Client: The target is a cyclophilin TM1367-like domain-containing protein from Chloroflexota: MSDKKIVIQTGDITLNAILFDTSTANKIFNQLPITSLGNRWGDEIYFSIDISDELKDESTDLFNVGDLAFWPPGNAFCIFWGPTPASEKDEIRAASPANLIGQIIDNPLELSSISSGEEIIIKVSE

The starting minibinder is: MRSEATRLFIALMQLFIENFDDLSDEEIEAIIEELEELLEEGDEDAKDFFRFFVKDKWEERKRRR

The two are predicted to dock like this:
Amino acid sequence: MSDKKIVIQTGDITLNAILFDTSTANKIFNQLPITSLGNRWGDEIYFSIDISDELKDESTDLFNVGDLAFWPPGNAFCIFWGPTPASEKDEIRAASPANLIGQIIDNPLELSSISSGEEIIIKVSE
Amino acid sequence: MRSEATRLFIALMQLFIENFDDLSDEEIEAIIEELEELLEEGDEDAKDFFRFFVKDKWEERKRRR
């Protein structure tokens, strides 16, 4: 399947993103919409989703600004835009490897003001 | 710059996550106790991360036994 368009909403922020054509990303897409409460971890927001999966070939613990990932140890959807407490220097590093599942198209730095406990909605774009 | 306690918390959490499924209940309890001591100096984000993974995953494992 090709890349799929999604929208990330939290508070007044709306960001267009894509999910890649990976098995993990496709599982998530098929379960949209998802609503959860975000947890802040440096310049990352993460939240549990009702999906389980294992680490895949696309897994890595280093990411780019705006990357979306699935973290199997906590069944978490992760959104990265900068360094985390696990990072060295200015790298973007997850606590442990996660499956790369997508990328934000718009400006992910808009998320800099989000706090833990804010509702996050992931839905199909259209 | 992170404190020494924060660096130790991250390092121990990373090893714990990597090995969780291979640890006995007694080993998990000991590691949780050590992590809780490190968190006494941690910020709320570290405490939330601990709760997200360790407490919920440990509670889930106990419910399924």

How does it sit?

Consultant: Its first and third helices face a patch around the target's Trp41, Tyr46 and Trp71, while its loop residue Arg2 hydrogen-bonds to nearby backbone. All structures and binding changes here are computed, not measured.

Client: How do the binder replacements Phe9→Leu, Ile10→Met and Asp48→Ala together change affinity?

Consultant: They probably lower it sharply. Ile10 lies against the target's Trp41, Pro85 and Ala86, while Phe9 and Asp48 only graze the surface. The variant has no reliable placement, and no single replacement can be blamed.

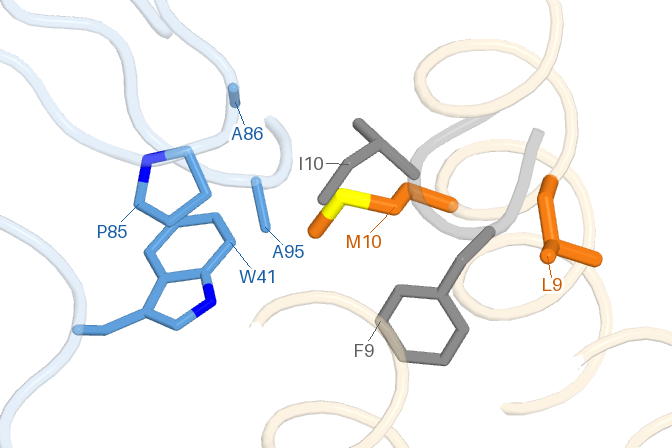
Ile10→Met and Phe9→Leu near target Trp41, Pro85 and Ala86, with old side chains gray, new ones orange and target residues blue. The close-ups each come from a single predicted structure, whose polar contacts are dashed; the discussion ignores those that don't recur across predictions.

Client: Would Ile17→Lys bind any differently from the starting design?

Consultant: Yes, far more weakly, by prediction. Ile17, in the first helix, rests on the target's Trp71 and Pro73. Lysine leaves no convincing pose, plausibly because a charge suits these nonpolar rings poorly.

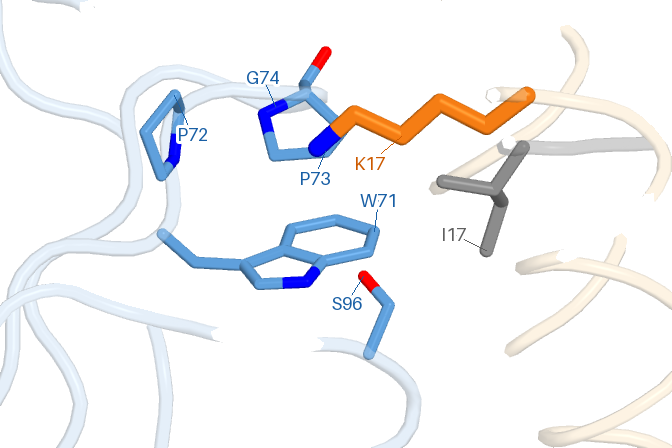
Ile17→Lys, overlaid on the earlier pose, near target Trp71 and Pro73.

Client: Should Ile10→Thr with Phe52→Met and Lys57→Arg be avoided?

Consultant: Yes, predicted binding drops steeply. Phe52, in the third helix, nestles among the target's Tyr46, Phe47, Ser48, Trp71, Gly74 and Ala76; Lys57 only brushes Pro73. Losing that ring or making position 10 polar could explain why docking becomes uncertain.

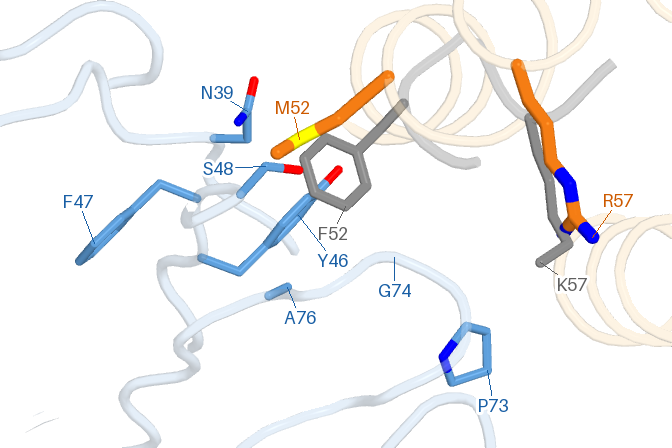
Phe52→Met and Lys57→Arg near target Tyr46, Phe47 and Pro73.

Client: Is Phe49→Leu likely to make the binder stickier?

Consultant: No, likely much less sticky. Phe49, also in the third helix, touches the target's Trp41, Trp71 and Ala95. Leucine keeps both tryptophans and touches Tyr46, but loses Ala95 and a backbone hydrogen bond to Tyr46. A flat ring may fit better.

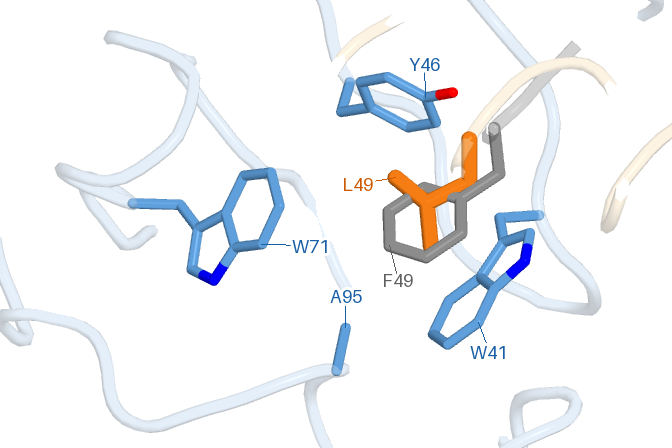
Phe49→Leu among target Trp41, Tyr46, Trp71 and Ala95.

Client: Is complex formation favoured or disfavoured by Phe9→Val?

Consultant: Disfavoured, in the predictions. Phe9's light touch on the target's Trp41 disappears, and neighbouring Ile10 also leaves that tryptophan, although Phe49 gains packing against Tyr46. Phe9 may help position its neighbour.

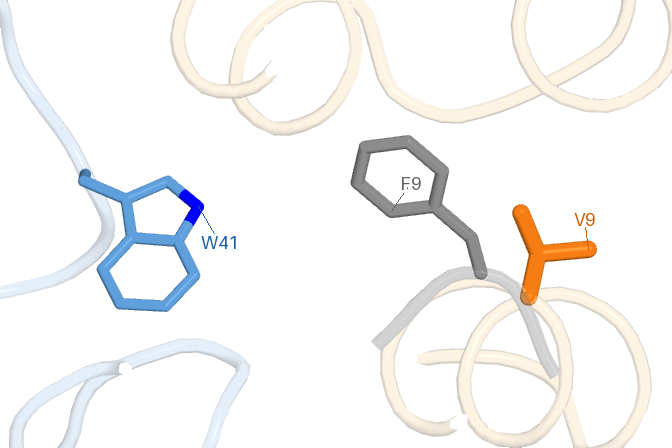
Phe9→Val beside target Trp41.

Client: How do Ile10→Leu, Ala46→Ile and Asp48→Asn change affinity?

Consultant: They probably lower it. Ile46 presses on the target's Trp41, which alanine only skims, but Leu10 misses Pro85, and Asn48 stays peripheral. The binder's Gln14 and Phe49 lose hydrogen bonds, so the added bulk may shift the fit.

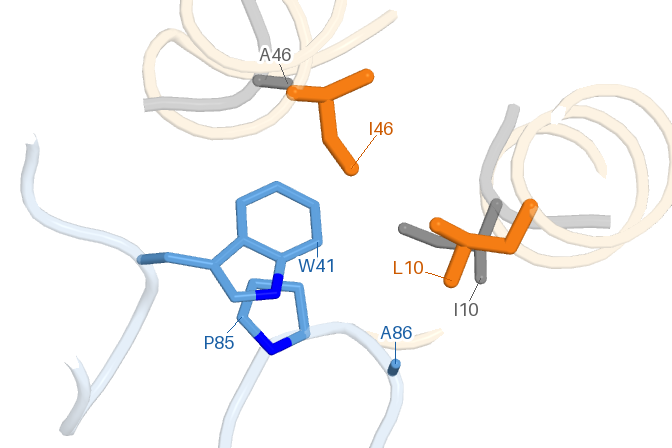
Ile10→Leu and Ala46→Ile near target Trp41, Pro85 and Ala86.

Client: Would Thr6→Glu, Asp45→Glu and Asp56→His together bind any differently?

Consultant: Yes, more strongly, by prediction, making this the best design so far, and all three carry forward. Asp45 touches only the target's Trp41; the longer glutamate also reaches Arg40 and hydrogen-bonds to Gly42's backbone. His56 meets Gly74 and Asn75, where aspartate has no lasting contact. Position 6 stays uninvolved. This variant alone cannot divide the credit.

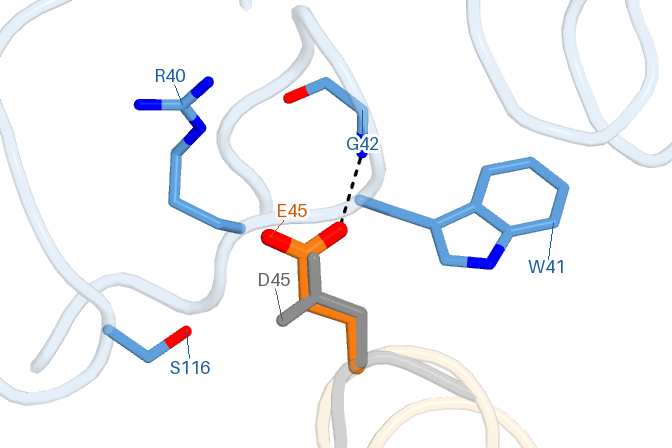
Asp45→Glu beside target Arg40, Trp41 and Gly42.

Client: Should Ile10→Met with Gln14→Leu and Ile17→Phe be avoided?

Consultant: Yes, modelled binding falls heavily. Met10 covers the target's Trp41, Pro85 and Ala86, but Leu14 only rests against Ala95, lacking glutamine's polar group for the backbone hydrogen bond. Phe17 loses Trp71 and Pro73. Either loss might matter.

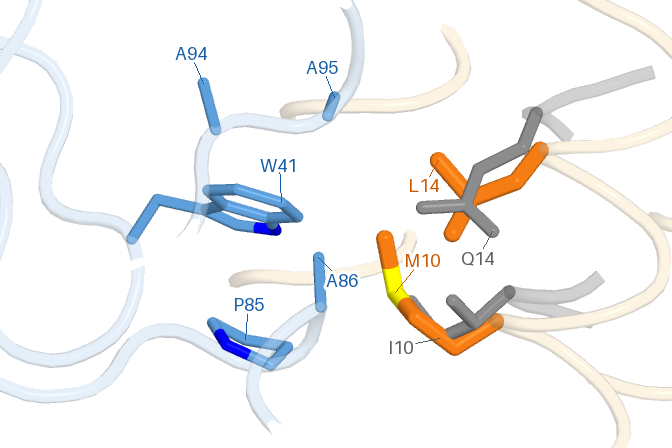
Ile10→Met and Gln14→Leu near target Trp41, Pro85 and Ala95.

Client: Is Phe52→Leu likely to make the binder stickier?

Consultant: No, likely far less sticky. Leucine keeps the target's Tyr46, Trp71 and Gly74 but no longer reaches Ser48 or Ala76. This pocket seems to need the larger ring to fill it.

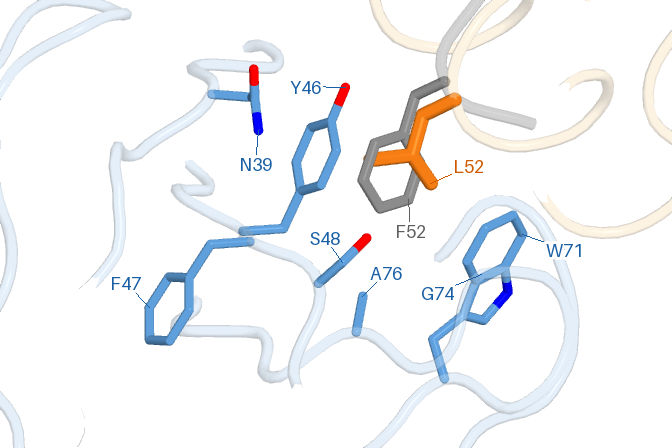
Phe52→Leu among target Tyr46, Ser48, Trp71 and Ala76.

Client: Is complex formation favoured or disfavoured by reverting Glu45→Asp?

Consultant: The predictions disfavour it. One methylene shorter, aspartate retains the target's Trp41 but loses Arg40 and the Gly42 hydrogen bond. With the charge unchanged, glutamate's reach appears to account for at least part of the earlier gain.

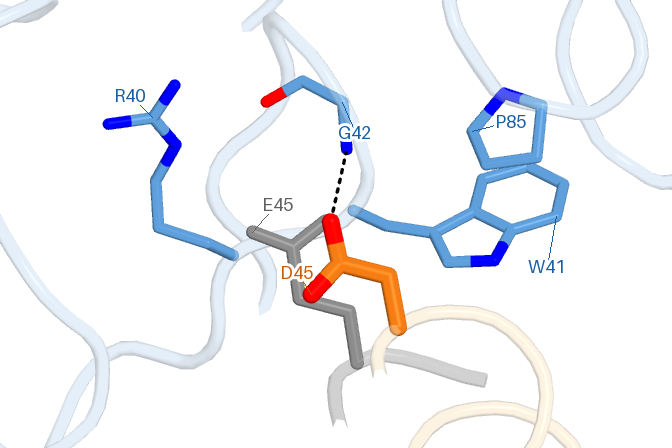
Glu45→Asp beside target Arg40, Trp41 and Gly42.

Client: How do Arg2→Ile, Ile17→Leu and Phe52→Leu change affinity?

Consultant: They probably lower it greatly, and no dependable pose emerges. Isoleucine cannot supply Arg2's side-chain hydrogen bonds to the target's backbone around Pro85. However, Phe52→Leu is costly alone, so the other replacements are hard to judge.

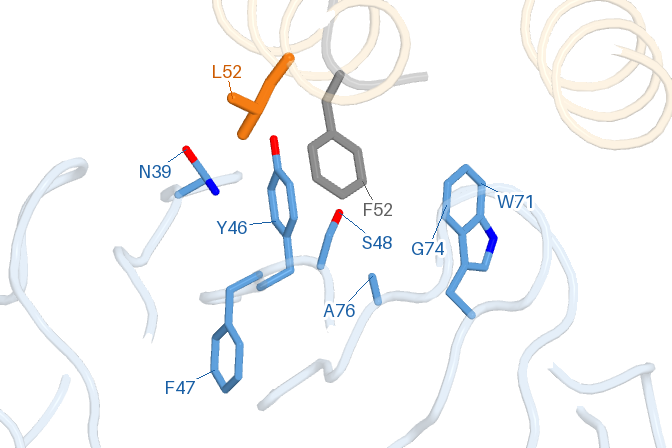
Phe52→Leu near target Tyr46, Phe47 and Trp71.

Client: Would Arg2→Met, Ile17→Thr and Glu45→Arg bind any differently from the best design so far?

Consultant: Yes, much more weakly in the predictions, with no settled placement. Methionine removes a hydrogen-bond donor, threonine brings polarity to the target's Trp71, and arginine puts positive charge near its Arg40. Any could contribute.

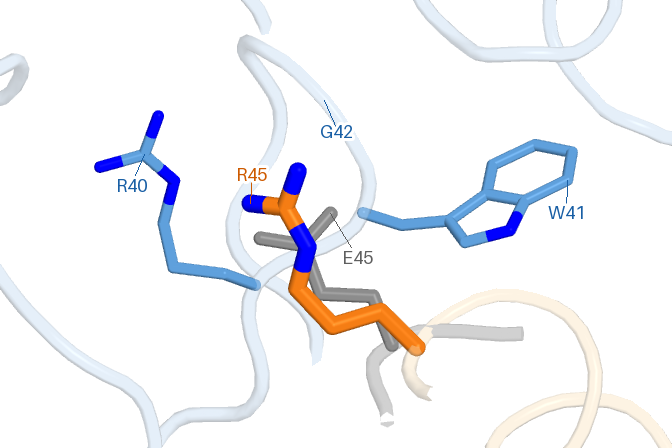
Glu45→Arg, overlaid on the earlier pose, near target Arg40 and Trp41.

Client: Should Phe49→Ile be avoided?

Consultant: Yes, predicted binding drops. Isoleucine holds the target's Trp41 and Tyr46 but loses Trp71 and Ala95, and the binder's Arg2 loses hydrogen bonds to Pro85 and Ser87. The contacts don't explain why it costs less than leucine does.

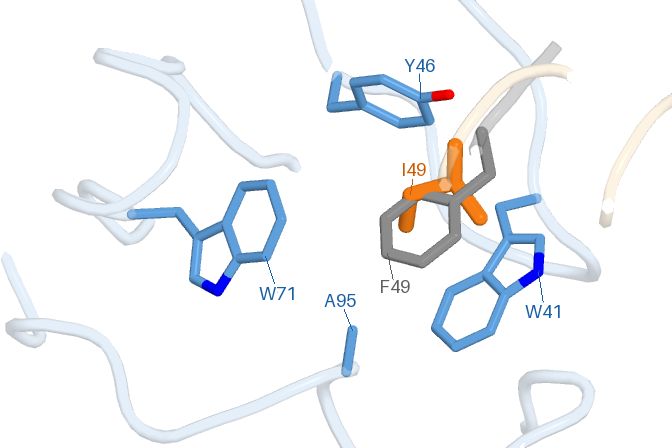
Phe49→Ile among target Trp41, Tyr46, Trp71 and Ala95.

Client: Is Arg2→Lys likely to make the binder stickier?

Consultant: Yes, likely stickier, so Lys2 joins the best design so far. It keeps the positive charge, lies against the target's Pro85 and hydrogen-bonds to the backbone of Pro85 and Ser87. It loses arginine's bond to Thr84, so the contacts leave the gain unexplained.

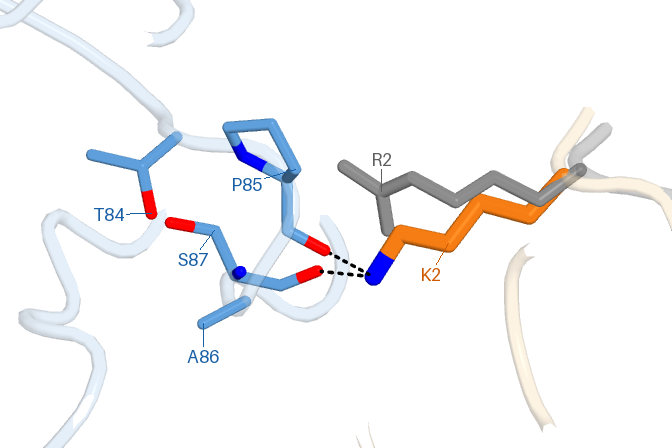
Arg2→Lys beside target Thr84, Pro85 and Ser87.

Client: With Lys2 present, is complex formation favoured or disfavoured by Phe49→Leu?

Consultant: Strongly disfavoured, by prediction. The backbone hydrogen bond to the target's Tyr46 survives this time, but Ala95 is again lost, and the binder's Ile10 leaves Trp41. That points to the missing ring as the problem.

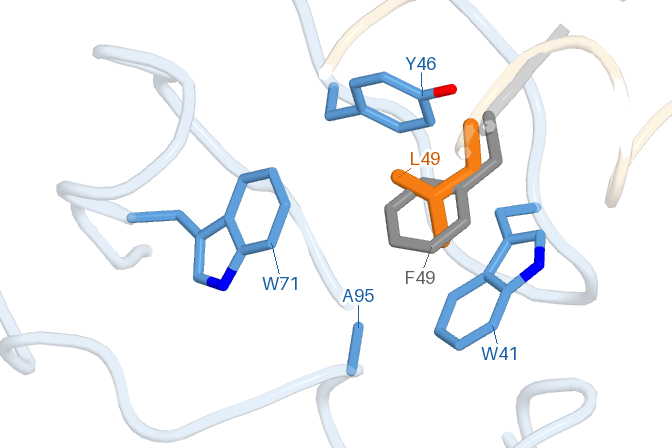
Phe49→Leu near target Trp41, Tyr46, Trp71 and Ala95.

Client: How does Phe49→Leu with Gln14→Arg and Asp48→Asn change affinity?

Consultant: It probably lowers it, though less than Phe49→Leu alone. Leu49 still misses the target's Ala95, and Asn48 only skims Tyr46. Arg14 keeps the hydrogen bond to Ala95 and adds a salt bridge to Asp61, perhaps compensating partly despite nearing the like-charged Arg93.

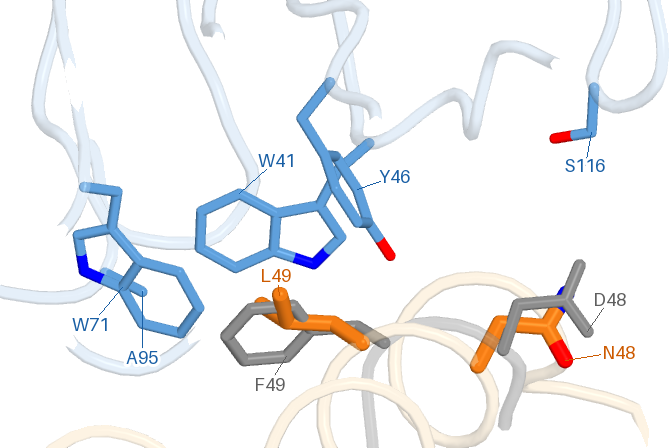
Phe49→Leu and Asp48→Asn near target Trp41, Tyr46 and Trp71.

Client: Would Ile10→Leu alone bind any differently?

Consultant: No, essentially no differently, by prediction, so Ile10 stays. Leucine keeps the target's Trp41 while giving up Pro85 and Ala86, and the binder's Phe49 packs less against Tyr46. Those contacts seem dispensable here.

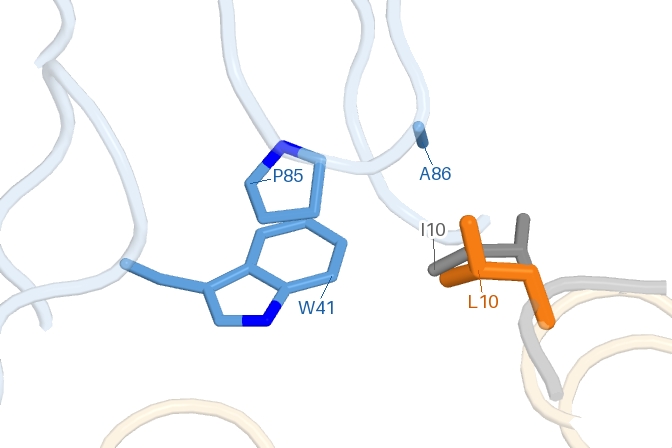
Ile10→Leu beside target Trp41, Pro85 and Ala86.

Client: Should Gln14→Arg with Leu15→Glu and Asp48→Asn be avoided?

Consultant: Not necessarily; it's predicted to be neutral, and is not carried forward. Arg14 pairs with the target's Asp61 and hydrogen-bonds to the backbone of Ala94 and Ala95, but repulsion from Arg93 may cancel the benefit. Position 15 makes no lasting contact, and 48 remains marginal.

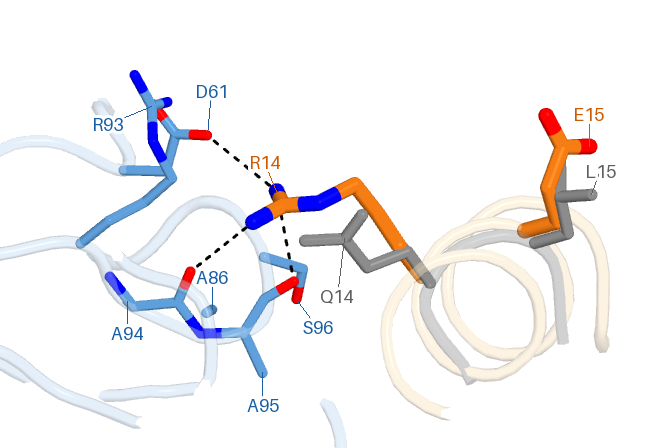
Gln14→Arg and Leu15→Glu near target Asp61, Arg93 and Ala95.

Client: Which design is best overall?

Consultant: The one carrying Arg2→Lys, Thr6→Glu, Asp45→Glu and Asp56→His: MKSEAERLFIALMQLFIENFDDLSDEEIEAIIEELEELLEEGDEEAKDFFRFFVKHKWEERKRRR

It is predicted to bind far better than the start, with a confidently modelled interface in which His56 also hydrogen-bonds to the backbone of the target's Pro73.

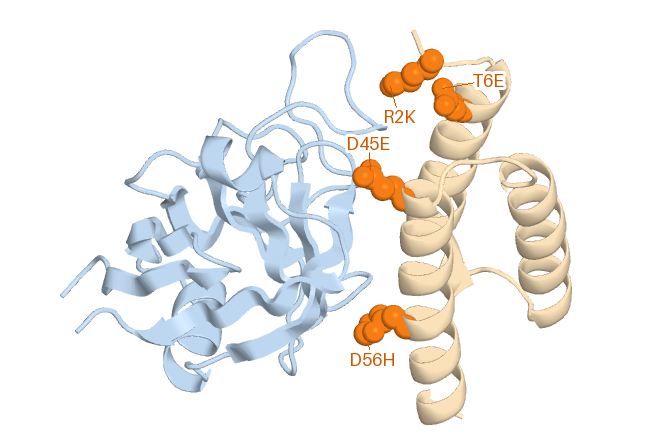
The final complex, target pale blue and binder pale orange, with side chains that differ from the start as orange spheres.

Client: What does this target want from a binder?

Consultant: The predictions favour phenylalanine at binder positions 49 and 52, against the target's aromatic patch of Trp41, Tyr46 and Trp71. Around that core they favour isoleucine at 17, isoleucine or leucine at 10, and keeping Phe9. Phe53 also covers Trp71 and Pro73, though it is never varied.

At the rim, they favour polar side chains that reach the target's backbone: lysine at 2, glutamate at 45, and glutamine or perhaps arginine at 14. His56 adds contacts, but its own contribution is unproven. They argue against aliphatic replacements at 49 or 52, lysine at 17, valine at 9 and shortening Glu45.